Designing a minibinder against bacteriohemerythrin

The target is bacteriohemerythrin from a Pseudomonadota bacterium.

Target sequence: METLEWNDSYGVGVEEIDRQHQRLFELVNILGRAVADGREEDIIGHVLVDMAGYAEEHFKSEQLYLEKHADFKDHFMAHWDFTKKCMELVFAFRKDKKVSADTLNYLIQWLKKHILEVDRQFFKELGEQGLL

Starting binder: MSSIDTLKRLIRDAFNGDDPSLVYDIFFYLAKLDAPLSDDELDDLYSFLDAASDEIDDSDNGEMIYEFVREILDLLEEFRESQ

Structure prediction before any mutation:
């Protein structure tokens, strides 16, 4: 399972958002390690819920900046896709006490791609328009 | 307030606010619940969702909110434990 390591080049230029992106990397790595190490079910469940909750708070913070962007609804739909995968993990874990490695890896790749390709472009465009 | 009453309130709040991000509160509440919903409770939520959606006029986001909540309920049904 891939570990996400933060690089300063991943920054979008807004300190609050960059800190939140770094924290998301950390939470996803904690979840991945807990699963890989075979930690107790209660611990994996709590880490999973914490990650999902922090992602929600982050998306709400990001929305305050991005709602000015013409394509905001498309960006919101991308956040919803991530949230649906988190819901899948939470509900599947409650039922089967298992975390799908494929689904977790998908979330890791999605988060990295979203930050590097989508968020950076949106914040760049807003900065060029003087809307940051 | 029971868990079902809370979920109904959150669903209504999302529609009344016309804000799809309010649907996140439903997921977060469900993520914290220890006990599964019964089949009857889940059926009640589906019926409530339809009723709440039908009550909304002139909504920019009502269809999106309906679809998001429906997706949550569908996932919950797929992964619920047996009664």
């Amino acid at each position: 399972m891939e570990t996400l390591e933060w690089n300063d080049s991943y920054g979008v230029g807004v300190e609050e958002i960059d800190r939140q992106h770094q924290r998301l990397f950390e939470l996803v790595n904690i979840l991945g390690r807990a699963v890989a190490d075979g930690r107790e079910e209660d611990i994996i469940g709590h880490v999973l819920v914490d990650m999902a909750g922090y992602a929600e708070e982050h998306f709400k913070s990001e929305q305050l900046y991005l709602e000015k962007h013409a394509d905001f609804k498309d960006h919101f739909m991308a956040h919803w896709d991530f949230t649906k995968k988190c819901m899948e993990l939470v509900f599947a874990f409650r039922k089967d006490k298992k975390v799908s490695a494929d689904t977790l890896n998908y979330l890791i790749q999605w988060l990295k791609k979203h930050i590097l390709e989508v968020d950076r472009q949106f914040f760049k465009e807003l900065g060029e328009q003087g809307l940051l | 307030m029971s868990s079902i009453d809370t979920l109904k309130r959150l669903i209504r709040d999302a529609f009344n606010g016309d804000d799809p991000s309010l649907v996140y509160d439903i997921f977060f509440y469900l993520a914290k619940l220890d006990a599964p919903l019964s089949d009857d409770e889940l059926d009640d939520l589906y019926s409530f969702l339809d009723a709440a959606s039908d009550e909304i006029d002139d909504s920019d986001n009502g269809e999106m909110i309906y679809e998001f909540v429906r997706e949550i309920l569908d996932l919950l049904e797929e992964f619920r434990e047996s009664q």

All structures and binding effects described here are computed predictions, not experimental measurements.

Step 1. P20->I/E71->Y/R80->E ranks lower than the starting design, which remains the running best. The binder's E71, on helix 4, hydrogen-bonds to target W80 and forms a salt bridge with target K84. Tyrosine gives up both for a hydrogen bond to target E88. The new glutamate pairs with target R94, but two binder backbone hydrogen bonds to that arginine disappear. Either polar trade could be responsible.

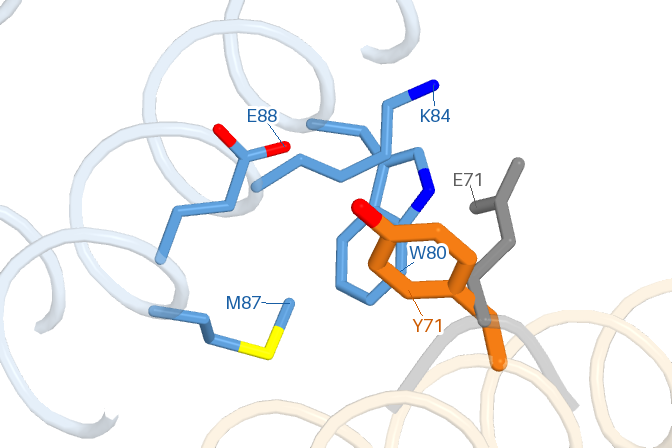
E71->Y beside target W80, K84, M87 and E88, with the old side chain gray, the new one orange and target residues blue. In every panel, a dashed line is a polar contact in that particular model; only those that persist from model to model count as bonds in the text.

Step 2. Predicted binding is weaker with F27->Y/F68->V/R80->E. On helix 2, the tyrosine hydrogen-bonds to the backbone of target M87 but leaves target A52 and C86, while binder V23 and Y24 come away from target W80. On helix 4, valine keeps phenylalanine's partners with less bulk. Poorer coverage of the tryptophan is a plausible cause, though no single change is isolated.

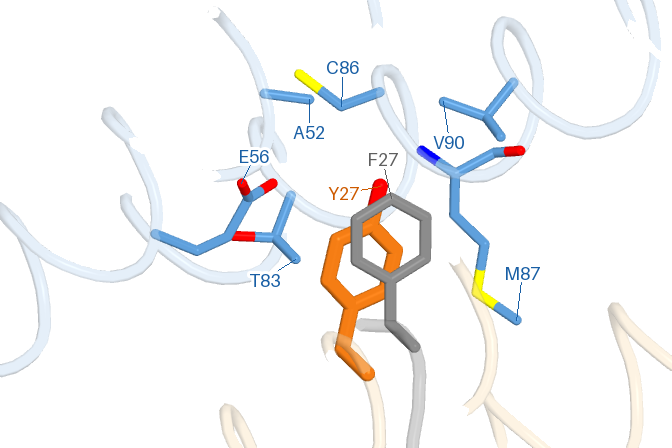
F27->Y among target A52, E56, T83, C86, M87 and V90.

Step 3. F68->M brings a predicted gain and becomes the running best. Methionine still lies against target F76 and W80, letting go of M77, and binder F28 now reaches target E56. A flexible side chain may settle more easily against the two rings in this background, but the contacts offer no clear explanation.

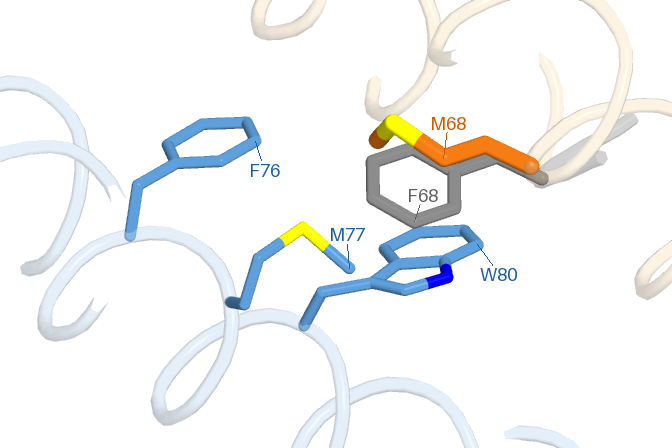
F68->M against target F76, M77 and W80.

Step 4. K32->R leaves predicted binding about the same and is not kept. The helix 2 lysine has no lasting partner, whereas arginine rests against target V49. That extra touch seems to be worth little, perhaps because a long, charged side chain stays mobile and largely solvated.

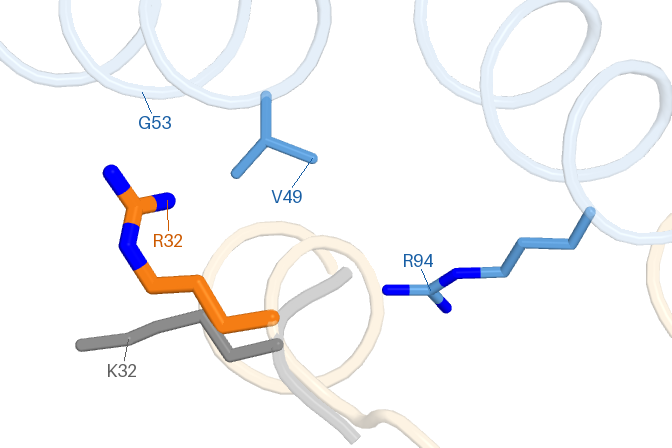
K32->R near target V49, G53 and R94.

Step 5. With M68->Y, the design ranks lower. Tyrosine meets target F76 and W80 just as methionine does, but nearby binder M64 loses target K73 and M77. The rigid ring and its hydroxyl may be harder to accommodate, disturbing the neighbouring packing.

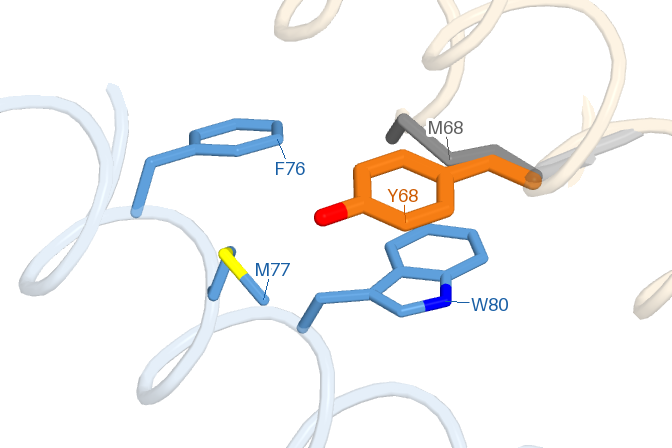
M68->Y beside target F76, M77 and W80.

Step 6. F79->K is a predicted loss. Near the end of helix 4, the phenylalanine covers target E88, F91 and A92; lysine retains only F91 and forms no salt bridge with the glutamate. This patch appears to favor a broad nonpolar face over a flexible chain with a charged tip.

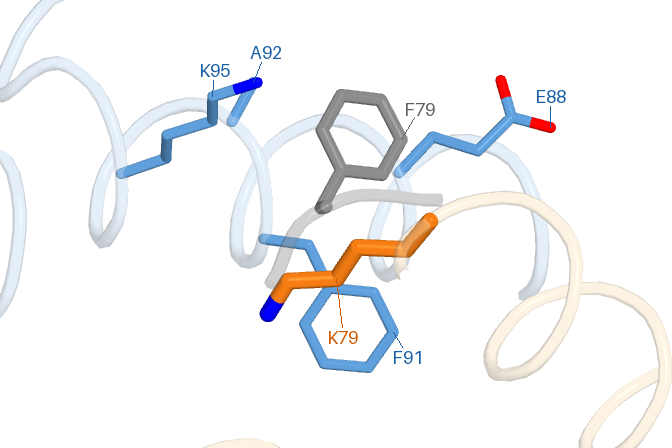
F79->K with target E88, F91, A92 and K95.

Step 7. F27->V/F28->N/M68->F ranks higher, and all three changes pass into the running best. Valine lies against target E56, W80, T83 and M87, asparagine only grazes the surface, and the restored phenylalanine regains target M77. Binder V23, Y24 and A31 pick up target W80, K60 and M87, respectively. Removing two bulky rings may let helix 2 seat better. Since methionine wins on its own in step 3, the return to phenylalanine may either suit the new surroundings or simply be carried by the other changes.

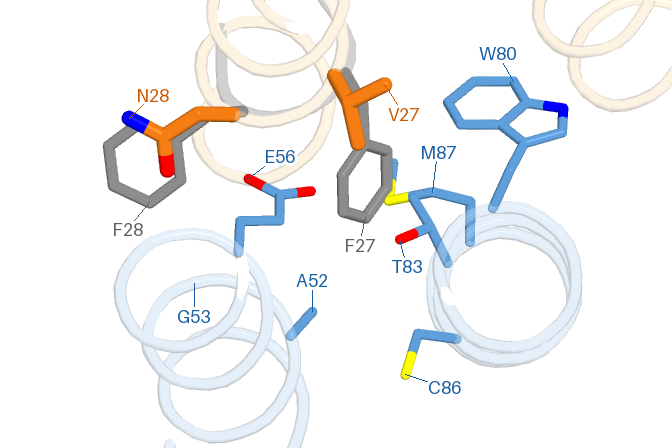
F27->V/F28->N facing target A52, G53, E56, W80, T83, C86 and M87.

Step 8. F79->W weakens predicted binding. Tryptophan keeps target F91 and reaches R94, but abandons target E88, A92 and K95, and binder A31 and I72 both lose target M87. Taken with the lysine result, this suggests that the site favors phenylalanine's particular shape, with aromatic character alone being insufficient.

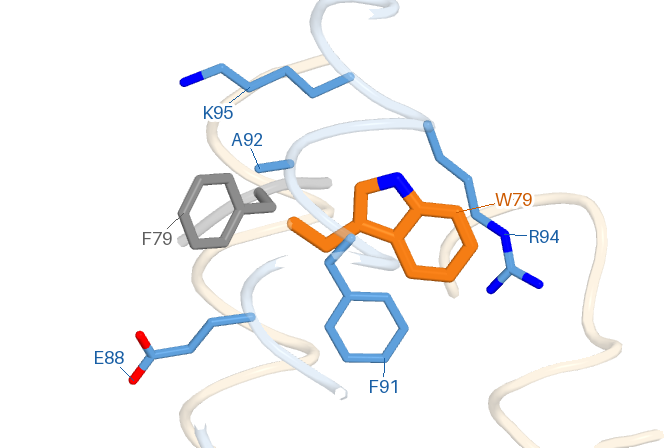
F79->W among target E88, F91, A92, R94 and K95.

Step 9. A large predicted loss follows I72->V/L75->A. Both changes shorten side chains on helix 4. Valine holds target W80 but no longer reaches M87, and alanine loses the leucine's contacts with target K84 and F91. The pair probably supplies much of the buried hydrophobic surface, although their shares cannot be separated here.

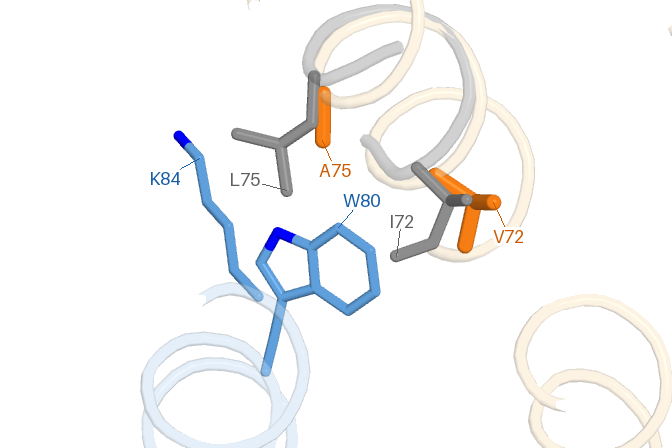
I72->V/L75->A near target W80 and K84, with the old binder superimposed on the new pose.

Step 10. Y24->L/L75->D ranks far lower. In the running best, the helix 2 tyrosine spans target E56, F59, K60, F76, W80 and T83, while binder L75 touches target K84 and F91. The variant cannot be placed reliably on the target, so its contacts are unknown. Removing a well-surrounded ring and putting a carboxylate in a hydrophobic position could both be costly.

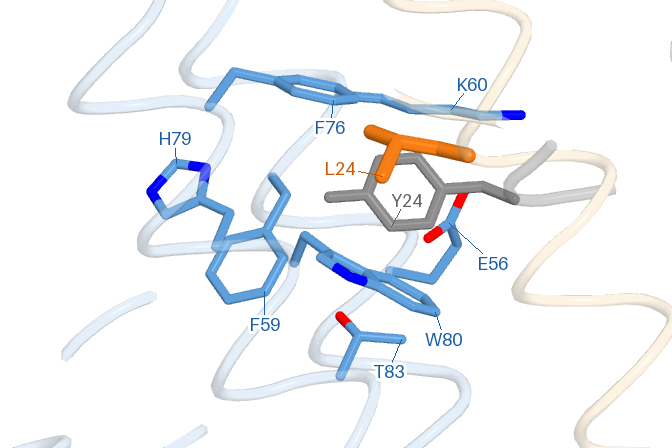
Y24->L with target E56, F59, K60, F76, H79, W80 and T83.

Step 11. For D19->E/Y24->M, predicted binding is weaker. The loop glutamate gains a hydrogen bond to target Q63, but methionine fills only part of the tyrosine's site, keeping target E56, W80 and T83 while losing F59, K60 and F76. The lost aromatic packing probably outweighs the new polar contact.

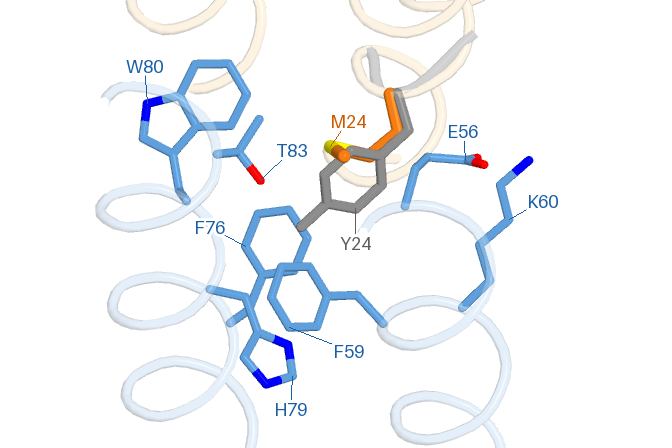
Y24->M amid target E56, F59, K60, F76, H79, W80 and T83.

Step 12. P20->Y/A31->I strengthens predicted binding, giving a new running best. At one end of helix 2, tyrosine extends the proline's contact with target F76 to F72 and K73. At the other, isoleucine exchanges target M87 for V49, A52 and V90, preserving the backbone hydrogen bond to target R94. Binder L75 also regains target M87. Both changes broaden the packing, and this step alone cannot divide the credit.

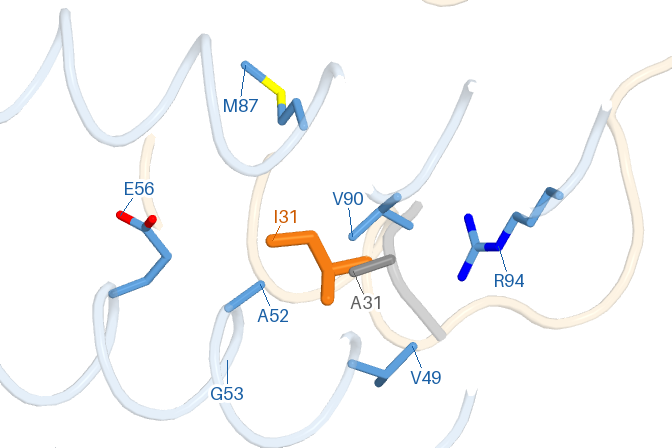
A31->I among target V49, A52, M87, V90 and R94.

Step 13. The design carrying F68->W/I72->V ranks lower. Tryptophan stays on target M77 and W80 but loses F76, and binder Y20 slips off target K73. Valine keeps both of isoleucine's partners, target W80 and M87. An oversized ring, thinner packing from the shorter side chain, or both could account for the result.

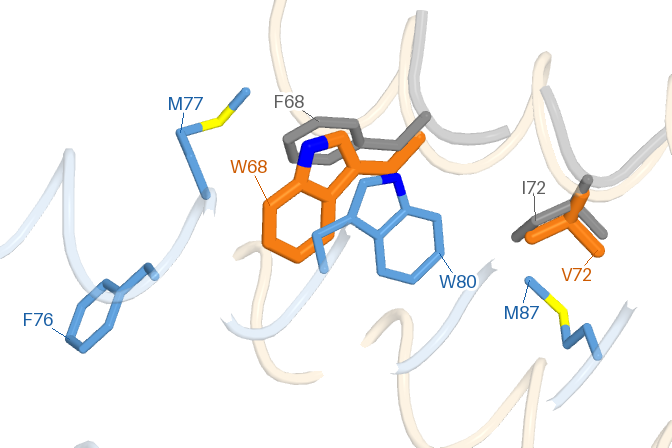
F68->W/I72->V against target F76, M77, W80 and M87.

Step 14. L30->Y/E78->P produces a predicted loss. Tyrosine preserves leucine's contact with target F91 and its backbone hydrogen bond to target R94. The proline's backbone accepts a hydrogen bond from target K95, but adjacent binder F79 loses target E88. Proline lacks the amide hydrogen that a regular helix uses, so distortion of helix 4 is a reasonable suspicion, though the tyrosine may contribute.

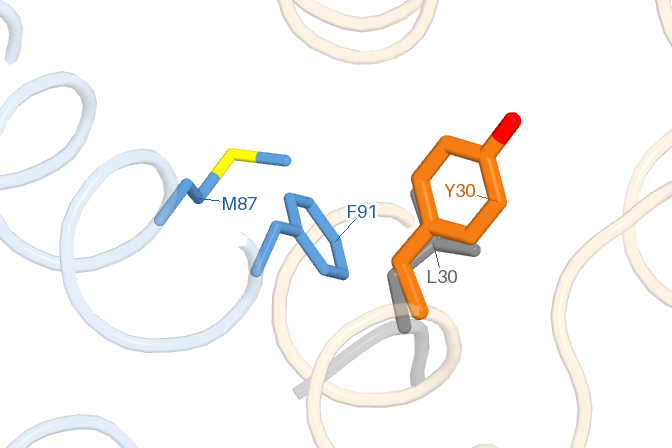
L30->Y beside target M87 and F91.

Step 15. N28->H/I72->M ranks about level with the running best, and neither change is retained. Histidine hydrogen-bonds to target E56, which asparagine only brushes, and methionine takes over isoleucine's contacts with target W80 and M87. The new bond may do little more than replace one to water, or the two changes may offset each other.

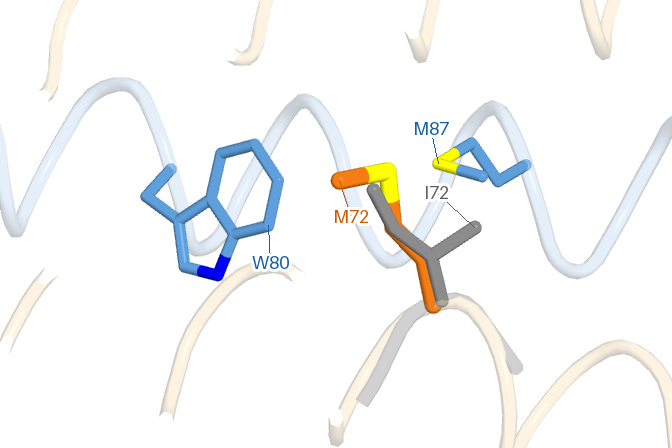
I72->M against target W80 and M87.

Step 16. Predicted binding is essentially unchanged by Y20->L, so tyrosine stays. Leucine keeps target F76 but loses F72 and K73, while hydrogen bonds appear elsewhere to target E56, Q63 and K73. The tyrosine's wider reach seems dispensable. That hints that binder I31 matters more in step 12, although the new bonds could be compensating here.

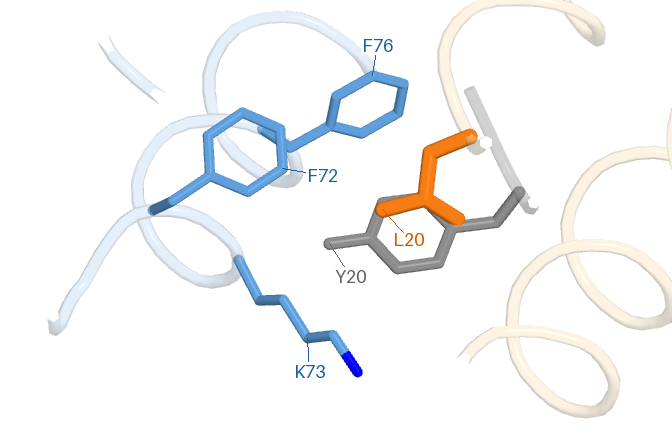
Y20->L near target F72, K73 and F76.

Step 17. V23->Y/I31->T ranks lower. Threonine retains target V90 and the backbone bond to R94 but loses target V49 and A52, consistent with a smaller, polar side chain suiting that nonpolar patch poorly. Tyrosine adds target F76 and T83, yet binder Y24 loses target T83 and binder V27 loses target W80. Crowding along helix 2 may therefore play a part too.

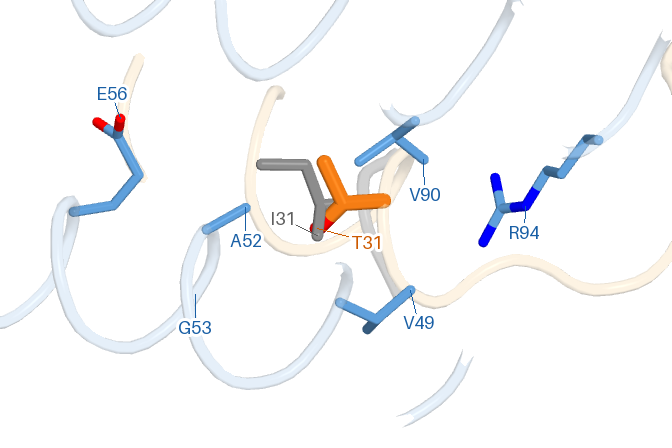
I31->T among target V49, A52, G53, E56, V90 and R94.

Step 18. The result of F68->H is weaker predicted binding. Histidine touches the same target F76, M77 and W80, while binder Y20 and M64 both lose target K73. Its smaller, more polar ring probably gains less from burial on this hydrophobic surface, even with the same partners.

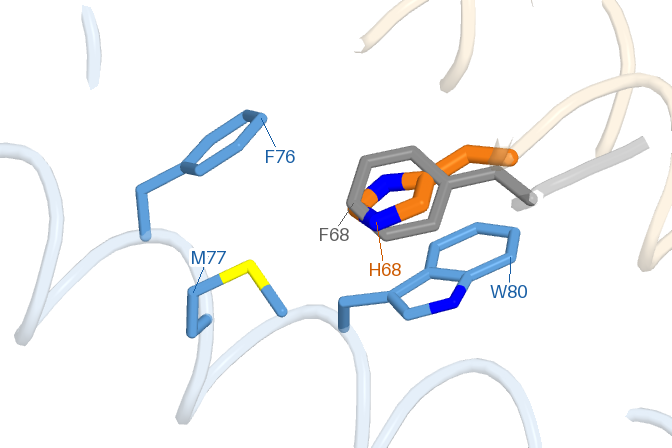
F68->H facing target F76, M77 and W80.

The best design overall is the one from step 12, which ranks far higher than the start. It carries P20->Y/F27->V/F28->N/A31->I, with position 68 back at its original phenylalanine.

Final binder: MSSIDTLKRLIRDAFNGDDYSLVYDIVNYLIKLDAPLSDDELDDLYSFLDAASDEIDDSDNGEMIYEFVREILDLLEEFRESQ

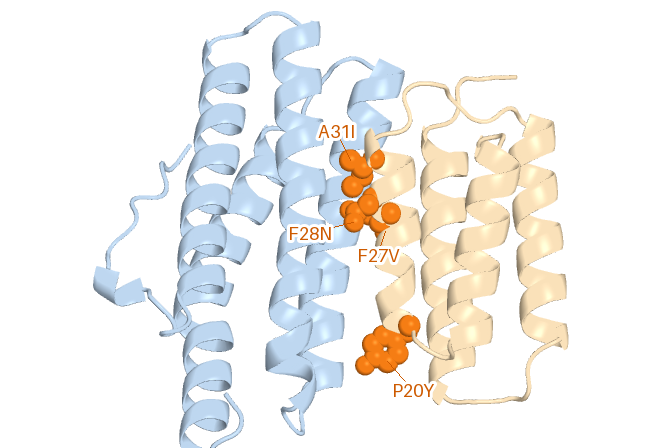
The final complex, with the target pale blue, the binder pale orange and side chains that differ from the start shown as orange spheres.

The predictions favor a binder that lays two helices over the target's F76, W80, M87 and F91. On binder helix 2, that means tyrosine at 24, compact nonpolar side chains at 23 and 27, and isoleucine at 31 reaching target V49, A52 and V90. Binder position 20 accepts tyrosine or leucine, and 28 does not appear to need a large hydrophobic ring. On helix 4, the favored set is phenylalanine at 68 (or methionine, in the earlier background), substantial aliphatic side chains at 72 and 75, and phenylalanine at 79. Several of these preferences are inferred from changes made together.

Around that core, the best model keeps salt bridges from binder D25 to target K60 and from binder E71 to target K84, along with backbone hydrogen bonds to target R94. The predictions argue against shortening binder 72 and 75 together, placing polar or charged groups at the hydrophobic positions, enlarging the rings at 68 or 79, and probably putting proline in helix 4.